# Designing a minibinder against a K Homology domain

The target is a K Homology domain-containing protein from unclassified Methanosarcinales.

Target sequence: MLRVADVINAIGRGFSPENAFLLLDDESLLFDVISIAHLTPKTLKRIKGRVIGRNGRTRRVIEDVTGVKISVYGKSIGIIGYPHQAIAAHDAIEMLINGSPHSAVYSFLEKKQRAEERFFFADDKRR

Starting 92-residue binder: GFEEVKAALELILEVLKDDEQEALEFKAAGDEDQGEINAIRYQVVTWLAELAEQILTAYIKSGGSNEGIKELIALYQKIKAAAARVKRIIHQ

In silico complex, binder last:
């Protein structure tokens, strides 16, 4: 029931059934929602535009770098992804909401990926 | 089970009612980009109504009680009505 509720809510936040059903197929996936319901209609439109970007470029960059699926619909931004990747995407989207330049967001994502790679590399050297 | 199916359909109805209120708010705001939002909204409510039908059908095939099935059909009709109201708002 909990995972079915996530599927229903994901569709309600604009995810296709194909993407929402990933939550049933892989228990490791997280569904996260960033509410922007508190914003005025004008600000909400601007923020949604910043997250999507021209021709969807910004959303595509975030999805490509982190591996998550993003949906921008209504008064929320939804994320489906593995926990560490979803947290990174969430933080990147919060930066966009708070007015950070897109270049700062992309630099943030690059820095997170390099930190993760260094952690994995350090673990490998231990044995 | 019946209670899990009922809870799922009730959640779908809740999501549709929230979406209906949101559609009314966006329409009242007069946003020029209504066409793109409305296309996505139409798709979302269609998907939710289809999911509700699939859930109900699966319960019926599982051999649910006649009383349980009657209650869930009534809930499903509310879901279809809610989806239709959203589509009417979009069309206006």
């Amino acid at each position: 029931m909990l995972r079915v509720a996530d599927v229903i809510n994901a569709i309600g936040r604009g995810f296709s059934p194909e993407n929402a059903f990933l939550l049933l197929d892989d228990e490791s996936l997280l569904f996260d929602v960033i509410s922007i319901a508190h914003l005025t209609p004008k600000t909400l439109k601007r923020i949604k535009g910043r997250v999507i970007g021209r021709n969807g470029r910004t959303r595509r960059v975030i999805e490509d770098v982190t591996g998550v699926k993003i949906s921008v619909y209504g008064k929320s931004i939804g994320i489906i992804g593995y926990p560490h990747q979803a947290i990174a995407a969430h933080d990147a989207i919060e930066m966009l909401i708070n007015g950070s330049p897109h270049s700062a967001v992309y630099s943030f994502l690059e820095k997170k990926q390099r930190a993760e790679e260094r952690f994995f590399f350090a673990d490998d050297k231990r044995r | 089970g019946f209670e899990e199916v009922k809870a799922a359909l009730e959640l779908i109805l809740e999501v549709l009612k929230d979406d209906e209120q949101e559609a009314l708010e966006f329409k009242a705001a007069g946003d020029e980009d209504q066409g793109e939002i409305n296309a996505i909204r139409y798709q979302v409510v269609t998907w939710l109504a289809e999911l509700a039908e699939q859930i109900l059908t699966a319960y019926i095939k599982s051999g649910g009680s006649n009383e349980g099935i009657k209650e869930l059909i009534a809930l499903y009709q509310k879901i279809k009505a809610a989806a239709a109201r959203v589509k009417r708002i979009i069309h206006q």

The binder's first two helices and their connecting loop face the site. There the target offers helical residues such as Ala5, Ile8, Ile11, Gly12 and Lys45, a strand bearing Tyr73, and loop residues including Phe15 and Lys75.

All structures and binding effects here are model predictions, not experimental findings. Each variant mutates the running best and is compared with it. Residues belong to the binder unless marked as the target's.

## I12L and W47F

What happens when I12L in helix 1 accompanies W47F in helix 2?

Result: The modelled interface deteriorates sharply. Ile12 rests against target Ile8, while Trp47 covers target Ile11, Phe15, Ser16 and Pro17. The variant has no reliable bound pose. A smaller ring may cover that patch poorly, but either mutation could be responsible.

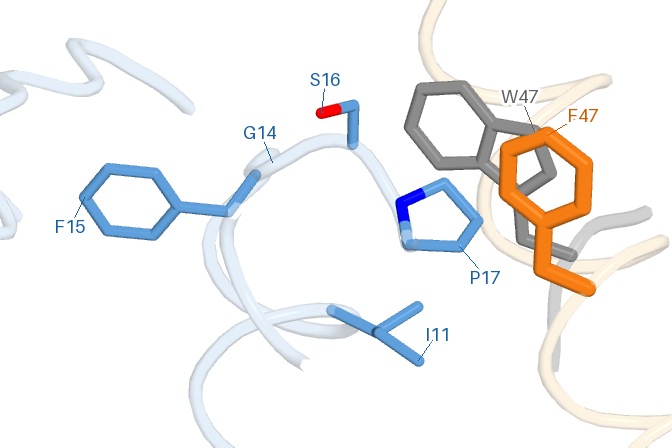
W47F with target Ile11, Gly14, Phe15, Ser16 and Pro17, showing the old side chain in gray, the new in orange and target residues in blue. Dashes in these pictures mark polar contacts in a single prediction; only those that persist from model to model count as bonds in the text.

## D19V

How does D19V, a nonpolar replacement in helix 1, fare?

Result: It is expected to be a much weaker binder. Asp19 hydrogen-bonds to target Tyr73, whereas valine cannot and only grazes it. Arg41's bond to that tyrosine also disappears, as do Glu22's contacts with target Gly74 and the Lys75 backbone, suggesting that Asp19 supports a polar network.

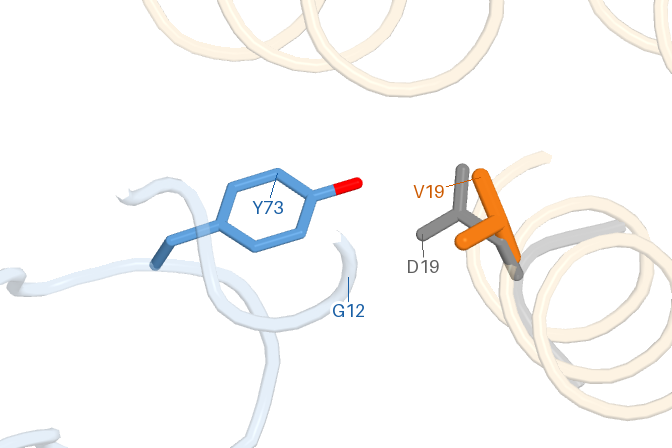
D19V with target Gly12 and Tyr73.

## L51I

What does moving a branch, with L51I in helix 2, do?

Result: The modelled interface deteriorates. Leu51 brushes target Ile8, Ile11 and Phe21, while isoleucine settles against Phe21. That firmer contact does not explain the decline; isoleucine's lower helix preference might contribute.

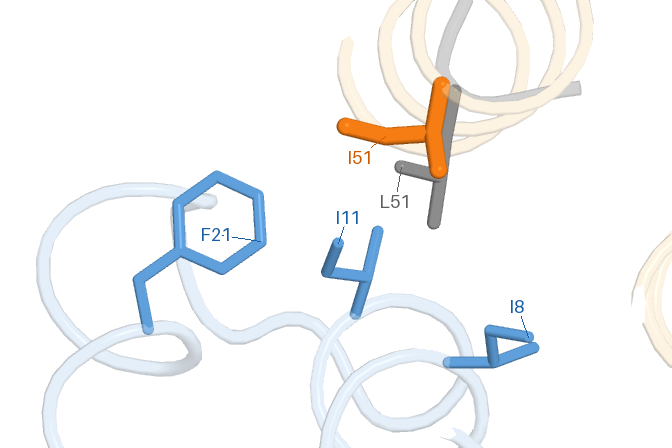
L51I with target Ile8, Ile11 and Phe21.

## E22D and R41E

What follows from E22D in helix 1 plus R41E in helix 2?

Result: A weaker binder is expected. Asp22 forms a salt bridge with target Lys75 but lacks Glu22's bond to its backbone and contact with target Gly74. Glu41 still touches target Tyr73, without arginine's hydrogen bond. The salt bridge apparently cannot offset the combined losses.

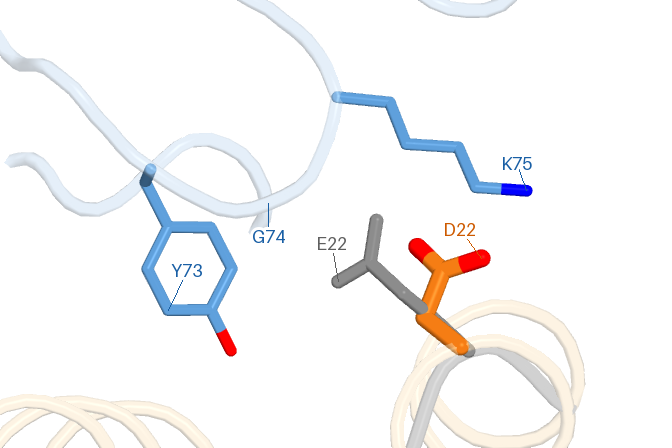
E22D with target Tyr73, Gly74 and Lys75.

## A29S

Does adding a hydroxyl with A29S in helix 1 matter?

Result: The modelled interface is essentially unchanged. Ala29 only skims target Pro41, and serine finds no lasting partner. Glu22's contacts with target Gly74 and the Lys75 backbone vanish too, so these seem dispensable.

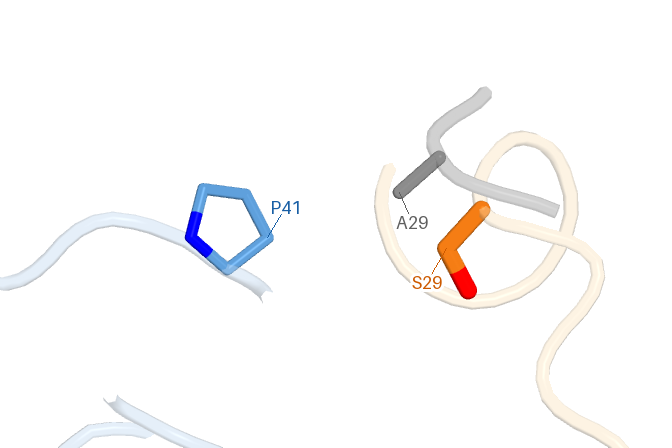
A29S with target Pro41.

## E25K

What comes of reversing a helix 1 charge with E25K?

Result: The modelled interface deteriorates greatly. Glu25's salt bridge with target Lys75 is gone, and Lys25 makes no stable contact, probably because like charges repel. Glu22 loses the same contacts as in A29S, so the charge reversal is the likelier cause.

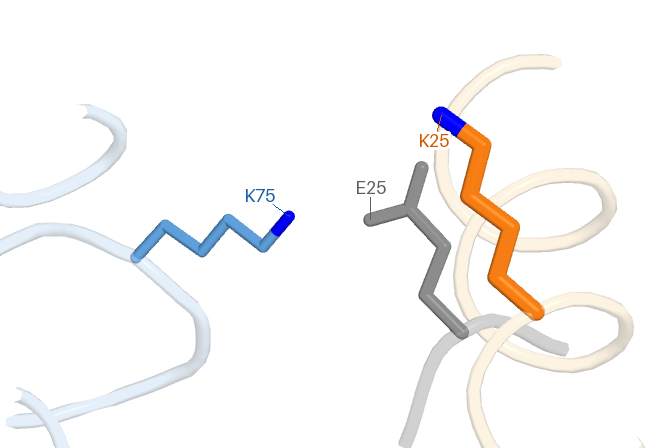
E25K with target Lys75.

## L48N

How does a polar amide, L48N, fare in helix 2?

Result: This variant is expected to be a far weaker binder. Leu48 lies against target Ile11; with asparagine, no dependable complex emerges. Burying an amide against a hydrocarbon side chain probably sacrifices hydration with nothing in return.

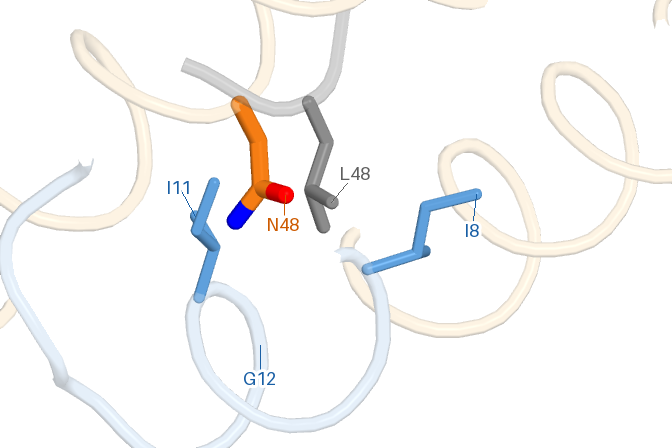
L48N with target Ile8, Ile11 and Gly12.

## L48Y

And what about an aromatic ring there, L48Y?

Result: The modelled interface deteriorates severely. Again the binder cannot be placed with confidence. Tyrosine may be too bulky for the space beside target Ile11, so both replacements suggest a need for a moderately sized, nonpolar side chain.

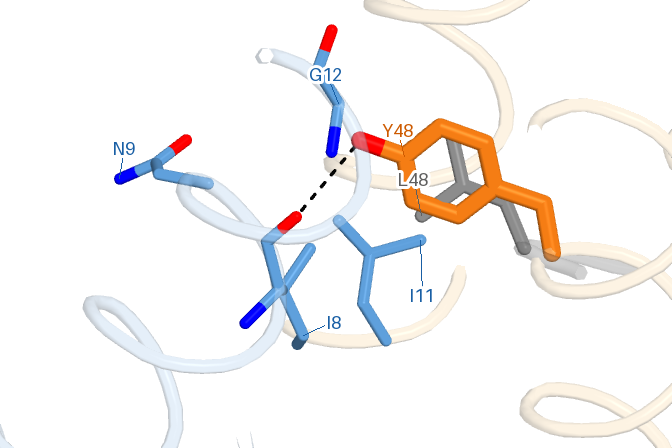
L48Y with target Ile8, Asn9, Ile11 and Gly12.

## L11E and L48I

What if L11E in helix 1 joins L48I?

Result: A much weaker binder is expected. The original leucines meet target Ala5, Ile8 and Ile11, and the variant's pose is uncertain. Glutamate brings charge to a nonpolar surface, while isoleucine alters the shape at position 48. Their effects cannot be separated.

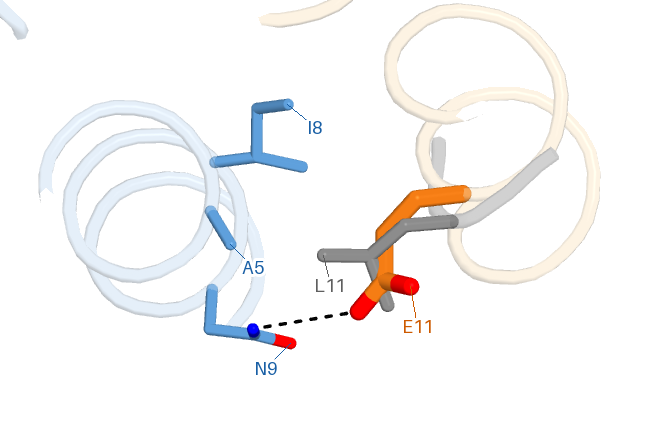
L11E with target Ala5, Ile8 and Asn9.

## E4R and E22N

How does helix 1 respond to E4R with E22N?

Result: The modelled interface deteriorates. Arg4 touches target Met1 just as Glu4 does. Asn22 stays against target Lys75 but loses the backbone bond and the contact with target Gly74. Removing negative charge near a lysine may hurt, though neither mutation is tested alone.

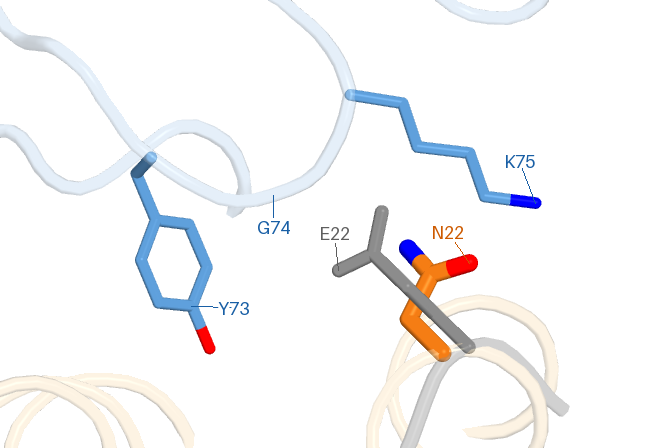
E22N with target Tyr73, Gly74 and Lys75.

## R41M

What does a long, neutral side chain do in R41M?

Result: The variant is expected to be a weaker binder. Methionine keeps Arg41's packing against target Tyr73 but loses the hydrogen bond, and Glu22 releases target Gly74 and the Lys75 backbone. As with Glu41, packing alone appears insufficient.

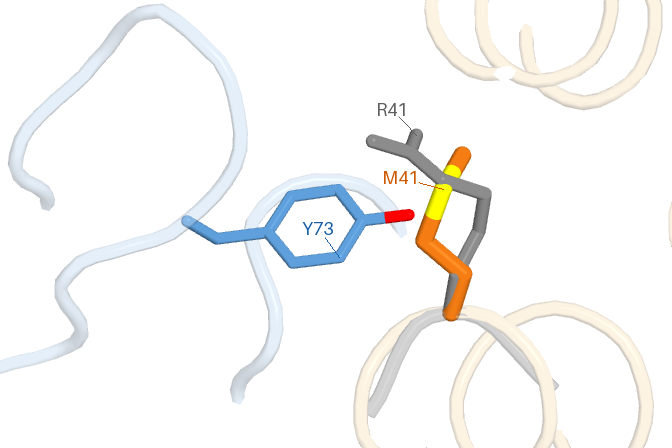
R41M with target Tyr73.

## V44S

What is the effect of V44S in helix 2?

Result: The modelled interface deteriorates drastically. Val44 nestles against target Gly12 and Tyr73, whereas the serine variant yields no trustworthy pose. Glycine lets a helix approach closely, and valine probably fills the remaining space better than small, polar serine.

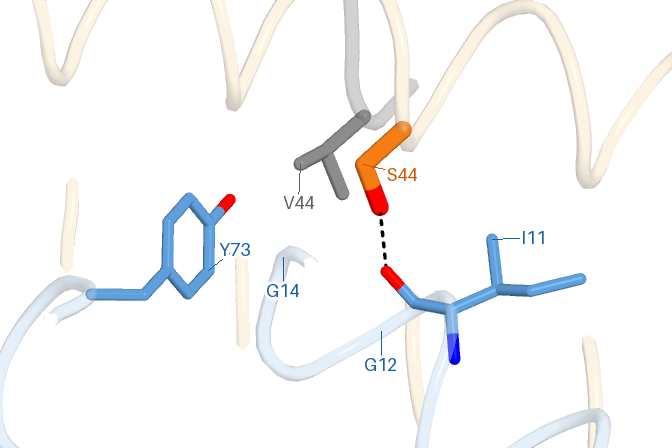
V44S with target Ile11, Gly12, Gly14 and Tyr73.

## R41P

How does helix 2 respond to R41P?

Result: A far weaker binder is expected. Proline still touches target Tyr73 but, like methionine, cannot reproduce arginine's hydrogen bond. It also lacks the backbone NH that helices use, so distortion may explain the larger loss.

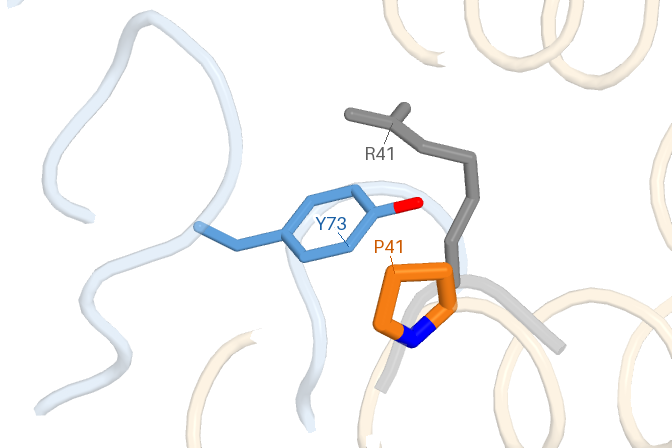
R41P with target Tyr73.

## I40R

What happens when I40R puts a charge into helix 2?

Result: The modelled interface improves, and this variant becomes the running best. Ile40 simply leans on target Tyr73. Arginine keeps that contact and hydrogen-bonds to target Ser71 and the backbones of target Gly14 and Val72. Its long stem seems to preserve packing while its tip reaches polar groups. Glu22 gives up target Gly74 and the Lys75 backbone, and now forms a salt bridge with target Arg13.

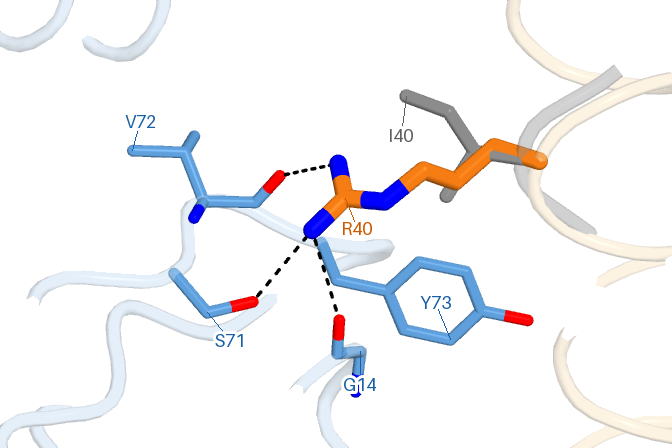
I40R with target Gly14, Ser71, Val72 and Tyr73.

## L11M and E22D

With Arg40 in place, how do L11M and E22D fare together?

Result: The variant is expected to be a weaker binder. Met11 retains leucine's contacts with target Ala5 and Ile8. The shorter Asp22 loses the salt bridge to target Arg13 and only grazes target Gly74 and Lys75. Reduced reach is a plausible cause, but methionine may contribute.

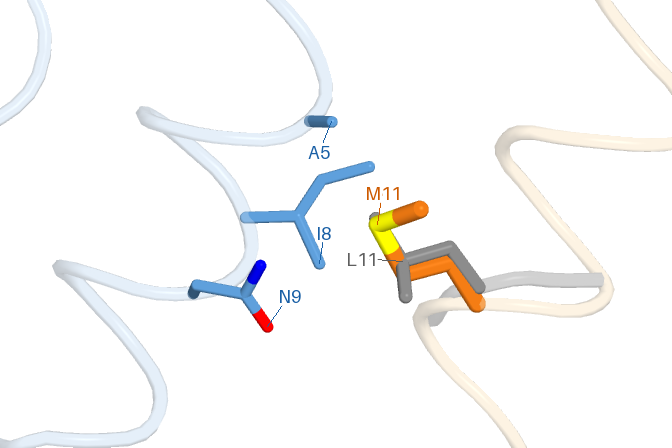
L11M with target Ala5, Ile8 and Asn9.

## D33A

What does removing a loop charge with D33A do?

Result: The modelled interface holds about level, so Asp33 stays. Its salt bridge with target Lys45 disappears, as do Arg40's bonds to target Ser71 and Val72, while Glu22 regains target Gly74 and the Lys75 backbone. The bridge may be worth little, or these shifts may cancel.

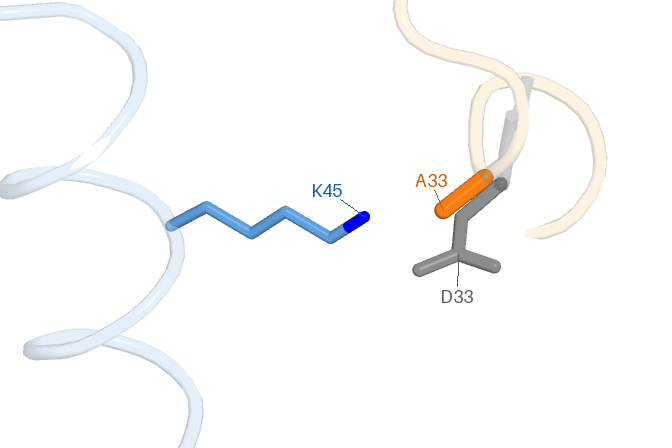
D33A with target Lys45.

## D19Q and G64P

What comes of D19Q combined with the loop mutation G64P?

Result: A stronger binder is expected, and both mutations are kept. Gln19 preserves aspartate's packing and hydrogen bond with target Tyr73, and its longer amide side chain also bonds to the target Gly12 backbone. Ala7, Glu22 and Ala29 gain contacts with target Met1, Lys75 and Pro41, respectively. Neither Gly64 nor Pro64 has a lasting target contact, but proline may stiffen the loop, so credit cannot be assigned.

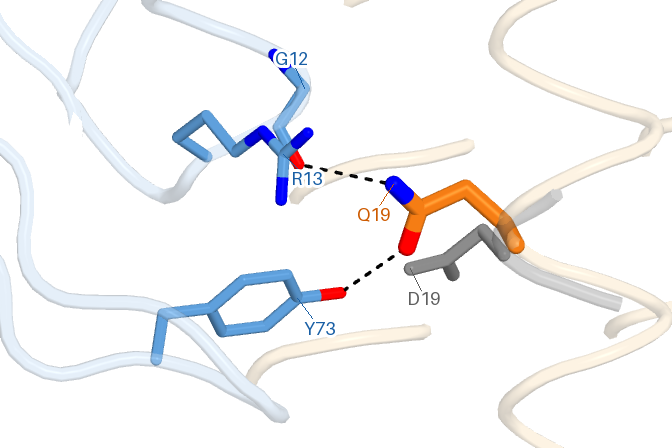
D19Q with target Gly12, Arg13 and Tyr73.

## What this target wants

The overall best design carries D19Q, I40R and G64P. Its interface is confidently modelled, and it is expected to be a much stronger binder than the starting design.

Final sequence: GFEEVKAALELILEVLKDQEQEALEFKAAGDEDQGEINARRYQVVTWLAELAEQILTAYIKSGPSNEGIKELIALYQKIKAAAARVKRIIHQ

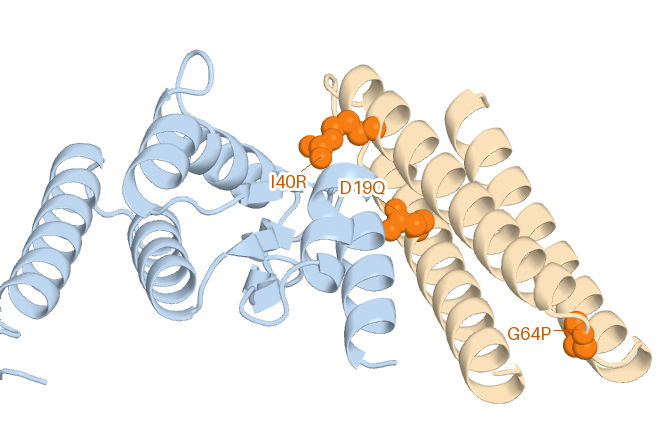
The final complex, with the target pale blue, the binder pale orange and side chains that differ from the start as orange spheres.

The predictions favor a closely fitted nonpolar core, with Val44 against target Gly12 and Tyr73 and Leu48 against target Ile11. Leucine also fares better than isoleucine at position 51. Leu11, Ile12 and Trp47 extend this surface, though they are changed only in paired mutations.

Around target Tyr73, the predictions favor side chains that both pack and hydrogen-bond: Arg40, Arg41 and Gln19, the last tested only with Pro64. Glu25 supplies a negative charge for target Lys75, and Glu22 is tentatively preferred to shorter residues. Positions 29 and 33 appear more tolerant.

The predictions argue against polar or oversized residues in the core, lost hydrogen bonding at positions 19 and 41, positive charge at position 25, and proline within helix 2.